Client: I have a minibinder design against a VOC domain-containing protein from Xanthomonadales.

Target: MAVAYPAHTPPGPPPMSLYKPRHITAMAHVRDVAASVAWYEKLGFAMEHRYAPEGEPCWAWLSSGPGGAQLMLTKANPPVDPHSQGVLFYLYYDDVQAAHAQAGAAGFRPGELSYPFYCPKGEFRLTDPDGYCLVCTHAG

Starting binder: SDRAYELQLFFNELAGVLVRAIRDGDATPAEAQASGARTIRAELGAESPDGKRLVRELAKFMRENFPQ

Co-folded model of the target and the binder:
Amino acid sequence: MAVAYPAHTPPGPPPMSLYKPRHITAMAHVRDVAASVAWYEKLGFAMEHRYAPEGEPCWAWLSSGPGGAQLMLTKANPPVDPHSQGVLFYLYYDDVQAAHAQAGAAGFRPGELSYPFYCPKGEFRLTDPDGYCLVCTHAG
Amino acid sequence: SDRAYELQLFFNELAGVLVRAIRDGDATPAEAQASGARTIRAELGAESPDGKRLVRELAKFMRENFPQ
């Protein structure tokens, strides 16, 4: 491992509960970081951090606000195959019907709202520019 | 090139680690920059042109993303 972490909590053997991860955050490989940022901004994300050594961003940290969702984007080389993404991103909204309406108003072509037994308040799908499927569903 | 992409991915992974540490309050931006610089030098060599360049890029990244 080449990356040093900031210091420092002194060592001792932690209780088993302290081995639980604090976070999971995907770093999605994308063809065009700036285009993906603009796409996700229409869904309630903001680019809070970026790295753009040659003027065009090659990495971004997206967040939906304090306590909200987080996603990293990194420029892929070679380009990703949009038909082979092996992950679904579940986005949990307080009001999925409002999120669906906003996606339509923003010019997306969201999937129809559906109401499967396990999700009576509804869910819908979007596909991002690199083929990542977003399952937009109800929190709570 | 393969080398250029490898350095870009290395930096992008480091950026994510440092941002997380700052957001969690485990490090100040100054502490994260110092730790990141140590990581770059350990991995690439303190006298390496790529190492020196990425340390400069780290300083720029920190100024742009965590301003005073």

How does it sit?

Consultant: Its first and third helices lie against the target's strands, covering His49, Tyr51, Trp59 and Trp61. Binder Arg20, Arg23, Asp24 and Asp26 add hydrogen bonds and salt bridges. All structures and outcomes here are computed, with no experimental check.

Client: Take that as the template, the best design so far. Binder Phe11 rests on target Tyr51. Would it bind better or worse after F11M?

Consultant: Worse, the prediction says. Methionine still meets Tyr51, and binder Tyr5 gains a hydrogen bond, but binder Asn12 loses its bonds to target Cys58 and Trp59. The substitution may unsettle that neighbor.

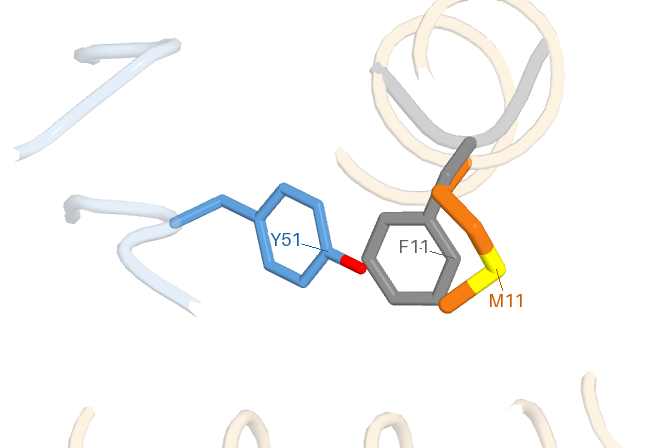
F11M beside target Tyr51, with the old side chain gray, the new one orange and the target blue. Only one of the repeated predictions is pictured each time, with dashes for its possible hydrogen bonds; the description keeps to bonds found in a majority of the models.

Client: What would you anticipate from T39V, N65K and F66Y? Binder Thr39 has no steady contact, Asn65 hydrogen-bonds to target His49 and the Arg50 backbone, and Phe66 leans on His49.

Consultant: A steep predicted decline, with no reliable placement on the target. Lysine may suit the Arg50 neighborhood poorly, but the three effects can't be separated.

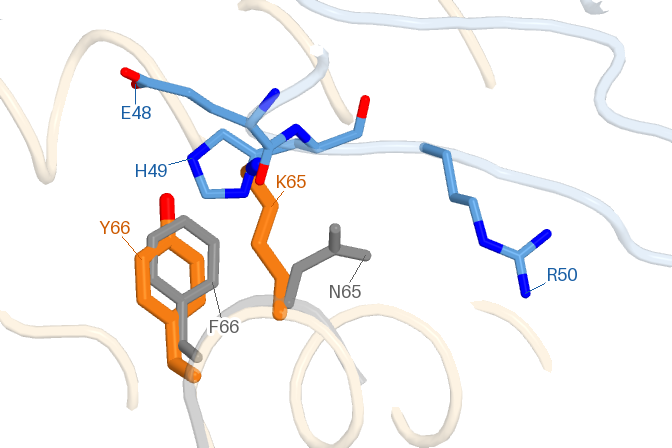
N65K and F66Y, overlaid on the earlier pose, near target Glu48, His49 and Arg50.

Client: Classify N12A, R41E and E57D: enhancing, neutral or detrimental? Binder Asn12 hydrogen-bonds to target Cys58, Trp59 and Thr74, Glu57 bonds to target Tyr51, and Arg41 makes no lasting contact.

Consultant: Enhancing for predicted affinity, so this candidate becomes the template. Ala12 nestles against target Met27 and Trp59, Asp57 keeps the Tyr51 bond, and Glu41 stays off the interface. Binder Tyr5 also reaches target Lys75 and Ala76. A small nonpolar residue may suit Trp59 better than an amide, though alanine can't take sole credit.

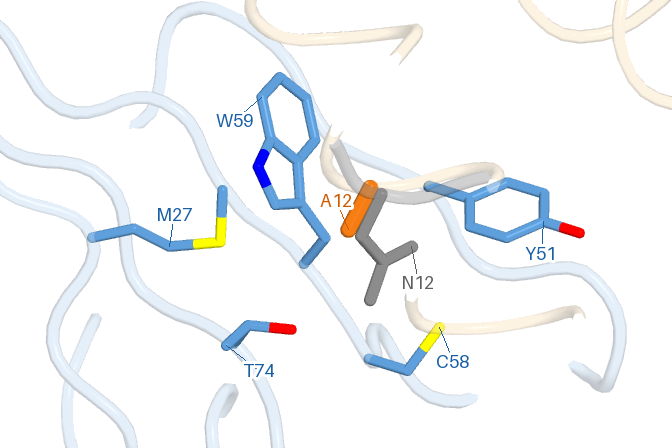
N12A among target Met27, Cys58, Trp59 and Thr74.

Client: Would E13A, G16N and R20F hurt the grip? Binder Glu13 grazes target Met27, and Gly16 grazes Trp59, Trp61 and Met72. Binder Arg20 hydrogen-bonds to target His23, Thr25 and Gln70 and lies against Trp61.

Consultant: Yes, modelled binding weakens sharply, and no dependable pose emerges. Phenylalanine can't make arginine's bonds, and asparagine may crowd the space glycine leaves.

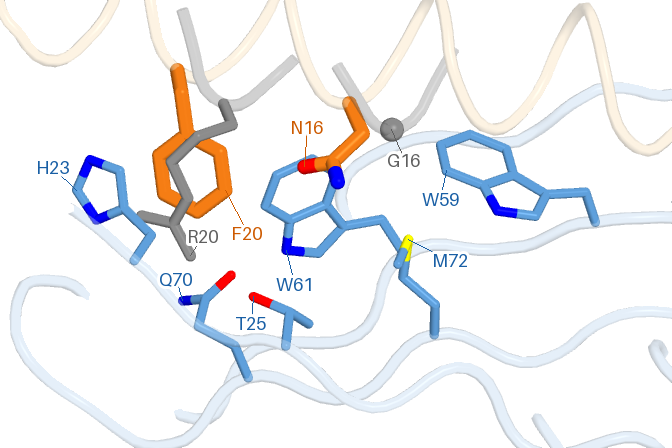
R20F and G16N near target His23, Thr25, Trp59, Trp61, Gln70 and Met72.

Client: With Q8I, R20Q and F61Y, does it hold on differently? Binder Gln8 touches target Cys58, Arg20 has its polar network, and Phe61 sits against target Arg50, Tyr51 and Trp59.

Consultant: Yes, it is predicted to lose hold badly, leaving its position uncertain. Glutamine is shorter than arginine and uncharged, so it may not span that network. The other substitutions could also contribute.

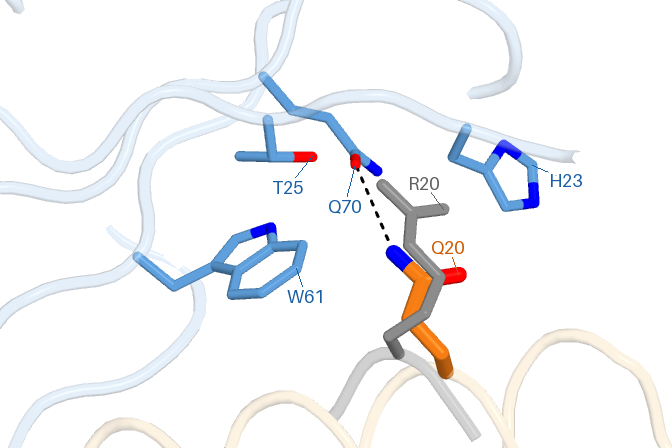
R20Q near target His23, Thr25, Trp61 and Gln70.

Client: Better or worse after F11E, D24Y and N65Q? Binder Phe11 covers target Tyr51, Asp24 pairs with target Arg22 and His23, and Asn65 meets target His49 and Arg50.

Consultant: Much worse, apparently, with no convincing complex predicted. Putting charge against an aromatic ring and removing a salt bridge are both plausible costs.

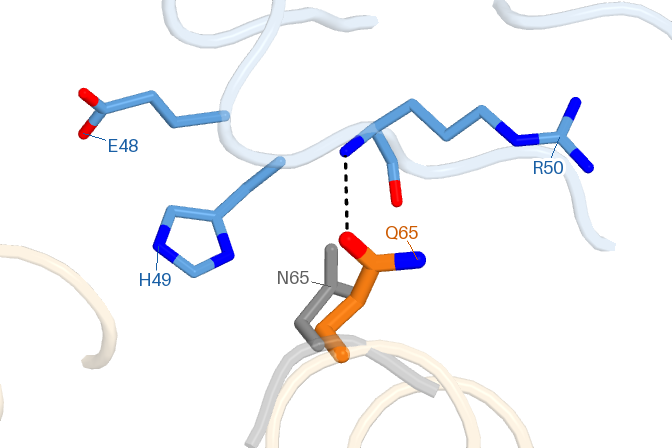
N65Q beside target Glu48, His49 and Arg50.

Client: What would you expect from F66L alone? Binder Phe66 sits in a loop, against target His49.

Consultant: A large predicted decline, and the docking becomes uncertain. This substitution is isolated, so the position matters. Leucine stays hydrophobic, which suggests that the ring's size or flat face is what counts.

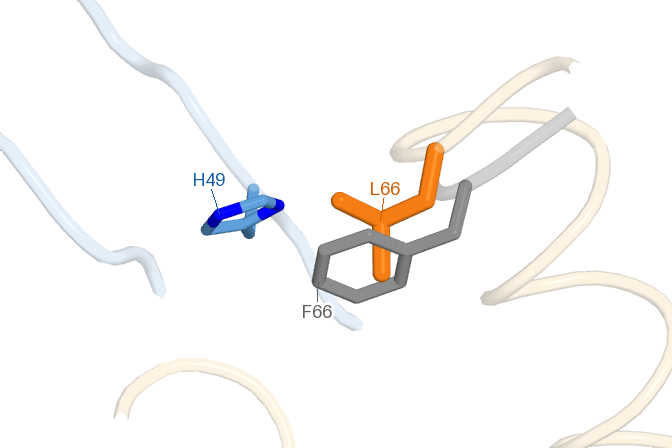
F66L beside target His49.

Client: How would you classify F11W, R20K and F61L? Binder Phe11 and Phe61 both touch target Tyr51, while Arg20 bonds to target His23, Thr25 and Gln70.

Consultant: Strongly detrimental in the prediction, with no settled arrangement. Lysine keeps the charge but lacks arginine's broad hydrogen-bonding head. Reshaping both residues against Tyr51 could matter just as much.

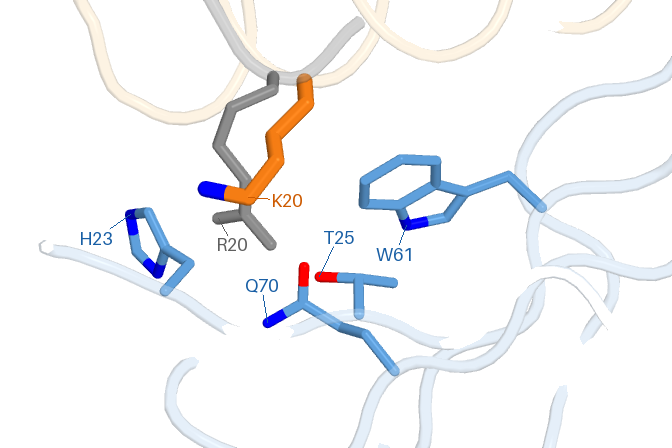
R20K, overlaid on the earlier pose, near target His23, Thr25, Trp61 and Gln70.

Client: Would A15Y, R23F and D26K hurt? Binder Ala15 touches target Trp59. Binder Arg23 forms a salt bridge with target Glu48 and contacts Trp61 and Gln70, and binder Asp26 pairs with target Arg22.

Consultant: Yes, predicted binding weakens greatly. Tyr15 reaches target Tyr51 as well as Trp59, and Phe23 moves to target His49, but both salt bridges vanish and Lys26 puts positive charge near Arg22. Binder Arg20 also loses its bonds to target His23 and Thr25. New contacts, including bonds from binder Gln8, apparently can't compensate.

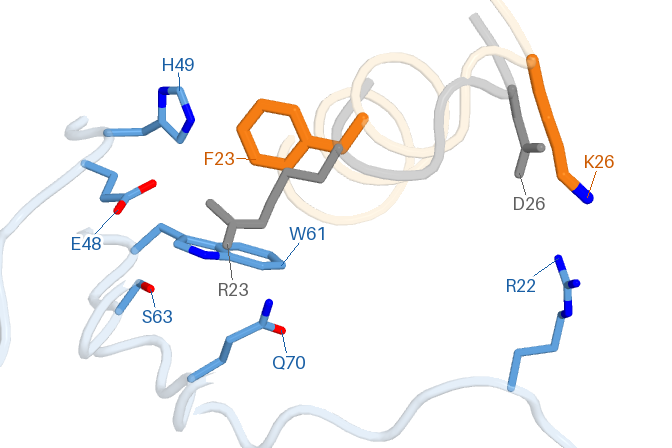
R23F and D26K near target Arg22, Glu48, His49, Trp61 and Gln70.

Client: Do Y5H, E13D and R20L change its hold? Binder Tyr5 bonds to the target's Lys75 backbone and lies along Ala76 and Asn77. Binder Glu13 brushes target Met27, and Arg20 has its usual partners.

Consultant: Yes, the expected hold is far weaker, and no pose is trustworthy. Leucine offers nothing to Arg20's polar partners, and histidine may fall short of tyrosine's reach.

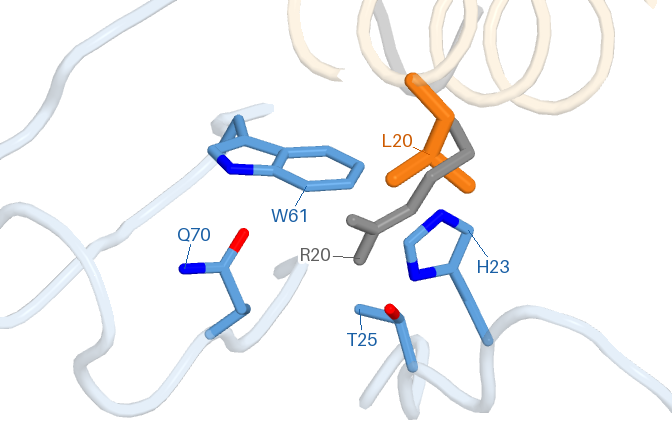
R20L near target His23, Thr25, Trp61 and Gln70.

Client: Better or worse with V19N, D24L and D26Q? Binder Val19 sits against target His49 and Trp61, and both aspartates pair with target Arg22.

Consultant: Far worse, as modelled, without a clear binding position. Arg22 loses both acidic partners while a nonpolar contact turns polar, and either could explain it.

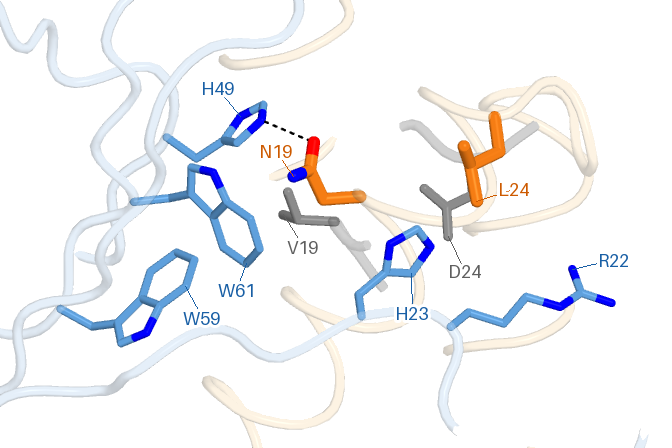
V19N and D24L near target Arg22, His23, His49 and Trp61.

Client: What do you anticipate from R20M, R53L and F61W? Binder Arg20 holds its network, Arg53 skims target Tyr51, and Phe61 meets target Arg50, Tyr51 and Trp59.

Consultant: A predicted decline. Met20 keeps the packing on target His23 and Trp61 but none of the hydrogen bonds, a likely cost. Leu53 has no steady contact, while binder Trp61 still touches target Tyr51 and Trp59 and bonds to the Arg50 backbone.

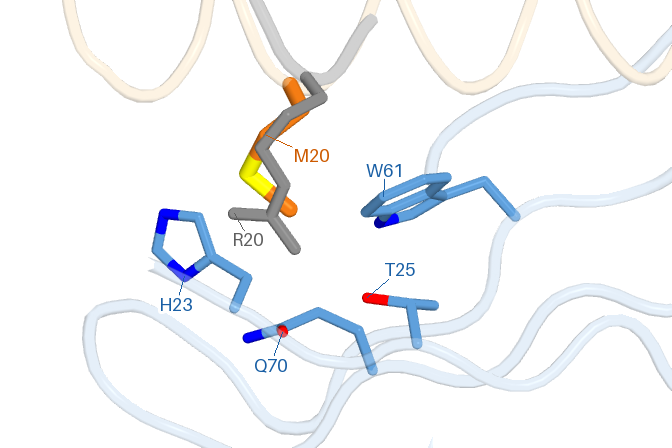
R20M near target His23, Thr25, Trp61 and Gln70.

Client: Classify the reversal D57E. Binder Asp57 lies against target Tyr51 and hydrogen-bonds to it.

Consultant: Neutral for predicted affinity, so the template keeps Asp57. Glutamate only brushes target Tyr51 and Pro53, so that bond seems dispensable. The earlier gain therefore probably owes more to N12A or R41E, and only position 12 contacts the target.

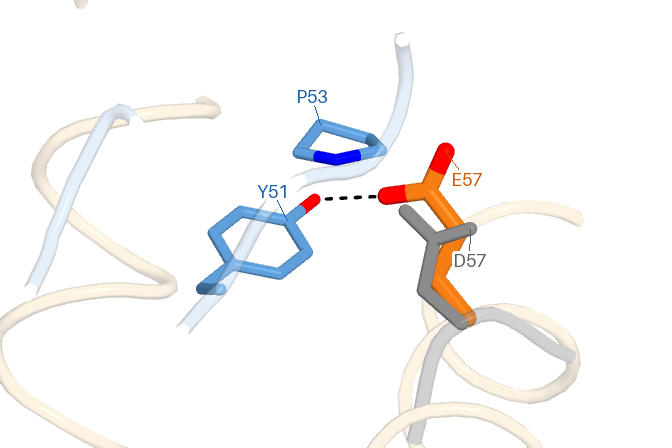
D57E beside target Tyr51 and Pro53.

Client: Would F11M hurt the grip on this template? Binder Phe11 still rests on target Tyr51.

Consultant: No, it is predicted to improve it, and this candidate becomes the template. Met11 keeps the Tyr51 contact. The binder's Ala12 backbone now bonds to target Trp59, and binder Lys60 bonds to the target's Ala52 backbone. Binder Asp57 loses its Tyr51 bond but gains contact with target Pro53. Perhaps flexible methionine lets the helices settle once Asn12 is gone, whereas earlier it disrupted that residue's bonds.

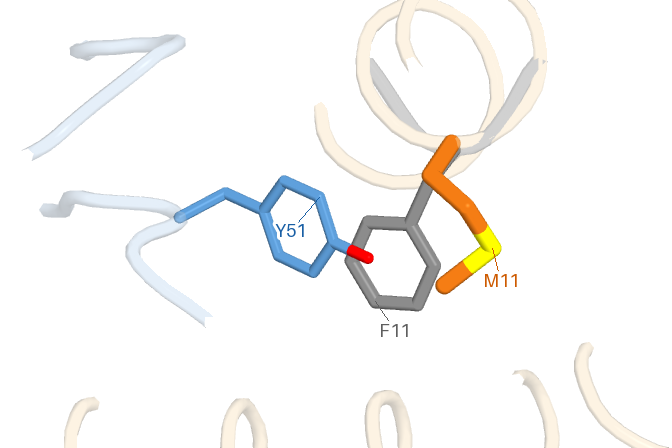
F11M beside target Tyr51.

Client: Does it hold differently with Y5F, V19I and D57N? Binder Tyr5 bonds to the target's Lys75 backbone, Val19 touches target His49 and Trp61, and Asp57 touches target Tyr51 and Pro53.

Consultant: Yes, the computed hold is much weaker. Phe5 stays against target Lys75, Ala76 and Asn77 but has no hydroxyl for the bond. Ile19 keeps valine's partners, and Asn57 adds a bond to Tyr51. These modest differences don't fully explain so large a drop.

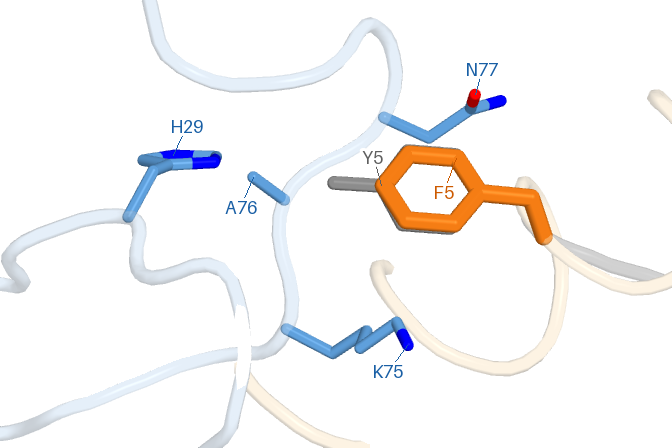
Y5F near target His29, Lys75, Ala76 and Asn77.

Client: Better or worse after Q8S, V19I and R23V? Binder Gln8 meets target Cys58, Val19 meets target His49 and Trp61, and Arg23 pairs with target Glu48.

Consultant: Much worse by prediction, with no credible docking. Valine can't form the Glu48 salt bridge. Both candidates containing V19I fare badly, so crowding is possible too, though it is never isolated.

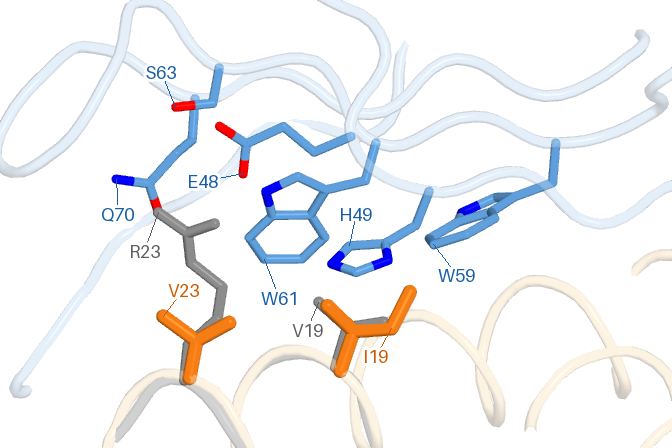
V19I and R23V, overlaid on the earlier pose, near target Glu48, His49 and Trp61.

Client: What would you expect from M11Y? Binder Met11 lies against target Tyr51.

Consultant: A severe predicted decline, with the placement left in doubt. Phenylalanine is tolerated here, so tyrosine's hydroxyl may be the trouble, adding length and polarity in a snug spot.

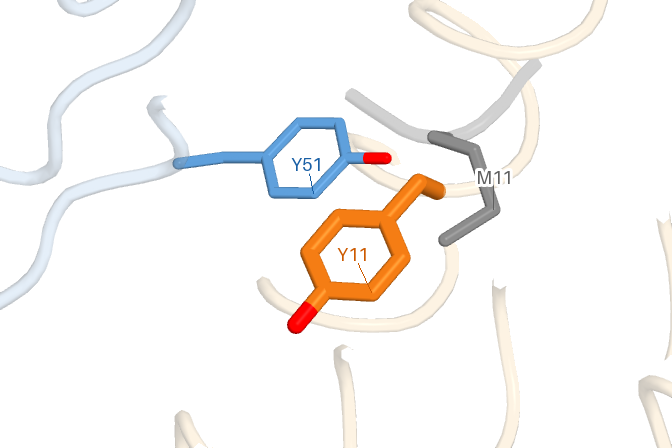
M11Y beside target Tyr51.

Client: Classify M11V, A12G and F66W. Binder Met11 touches target Tyr51, Ala12 sits on target Trp59, and Phe66 leans on target His49.

Consultant: Heavily detrimental to predicted affinity, and the binder finds no firm position. Valine and glycine remove packing surface and favor helices less, while tryptophan may be too bulky. Their shares are unknown.

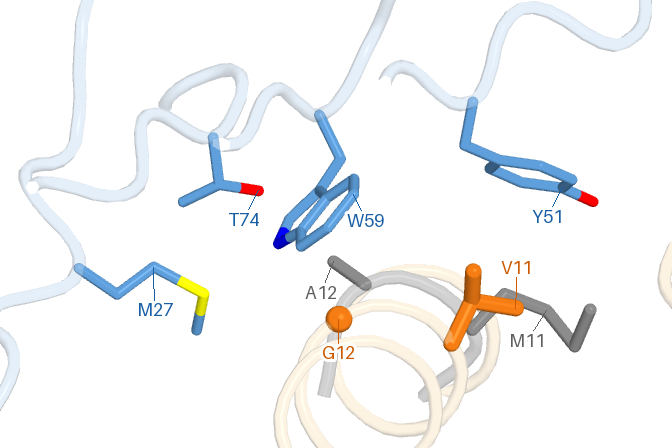
A12G and M11V near target Met27, Tyr51, Trp59 and Thr74.

Client: Which design comes out best overall?

Consultant: The one carrying F11M, N12A, R41E and E57D. It is predicted to bind far better than the start, with a confidently modelled interface.

Final binder: SDRAYELQLFMAELAGVLVRAIRDGDATPAEAQASGARTIEAELGAESPDGKRLVRDLAKFMRENFPQ

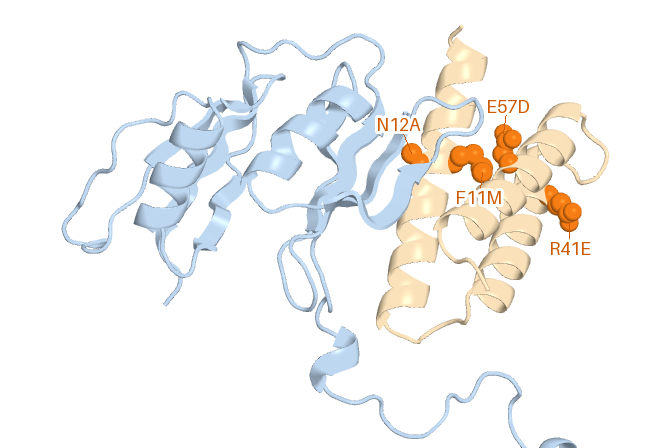
The final complex, with the target pale blue, the binder pale orange and side chains that differ from the start as orange spheres.

Client: So what does this target want?

Consultant: The predictions favor compact nonpolar residues against its aromatic patch: binder Ala12 and Ala15 on target Trp59, and Val19 on target His49 and Trp61. Binder Met11 suits target Tyr51, but only in the background that includes Ala12. Binder Phe61 covers target Tyr51 and Trp59, while Phe66 and Asn65 meet target His49.

Around that patch, they favor binder Arg20 for target His23, Thr25 and Gln70, Arg23 for target Glu48, aspartates at 24 and 26 for target Arg22, and Tyr5 for the target's Lys75 backbone. Binder position 57 appears to accept either acid.

The clearest things to avoid are tyrosine at binder position 11 and leucine at 66, each tested alone. Replacing Arg20 or breaking the salt bridges also looks unfavorable, though that evidence comes from combined substitutions.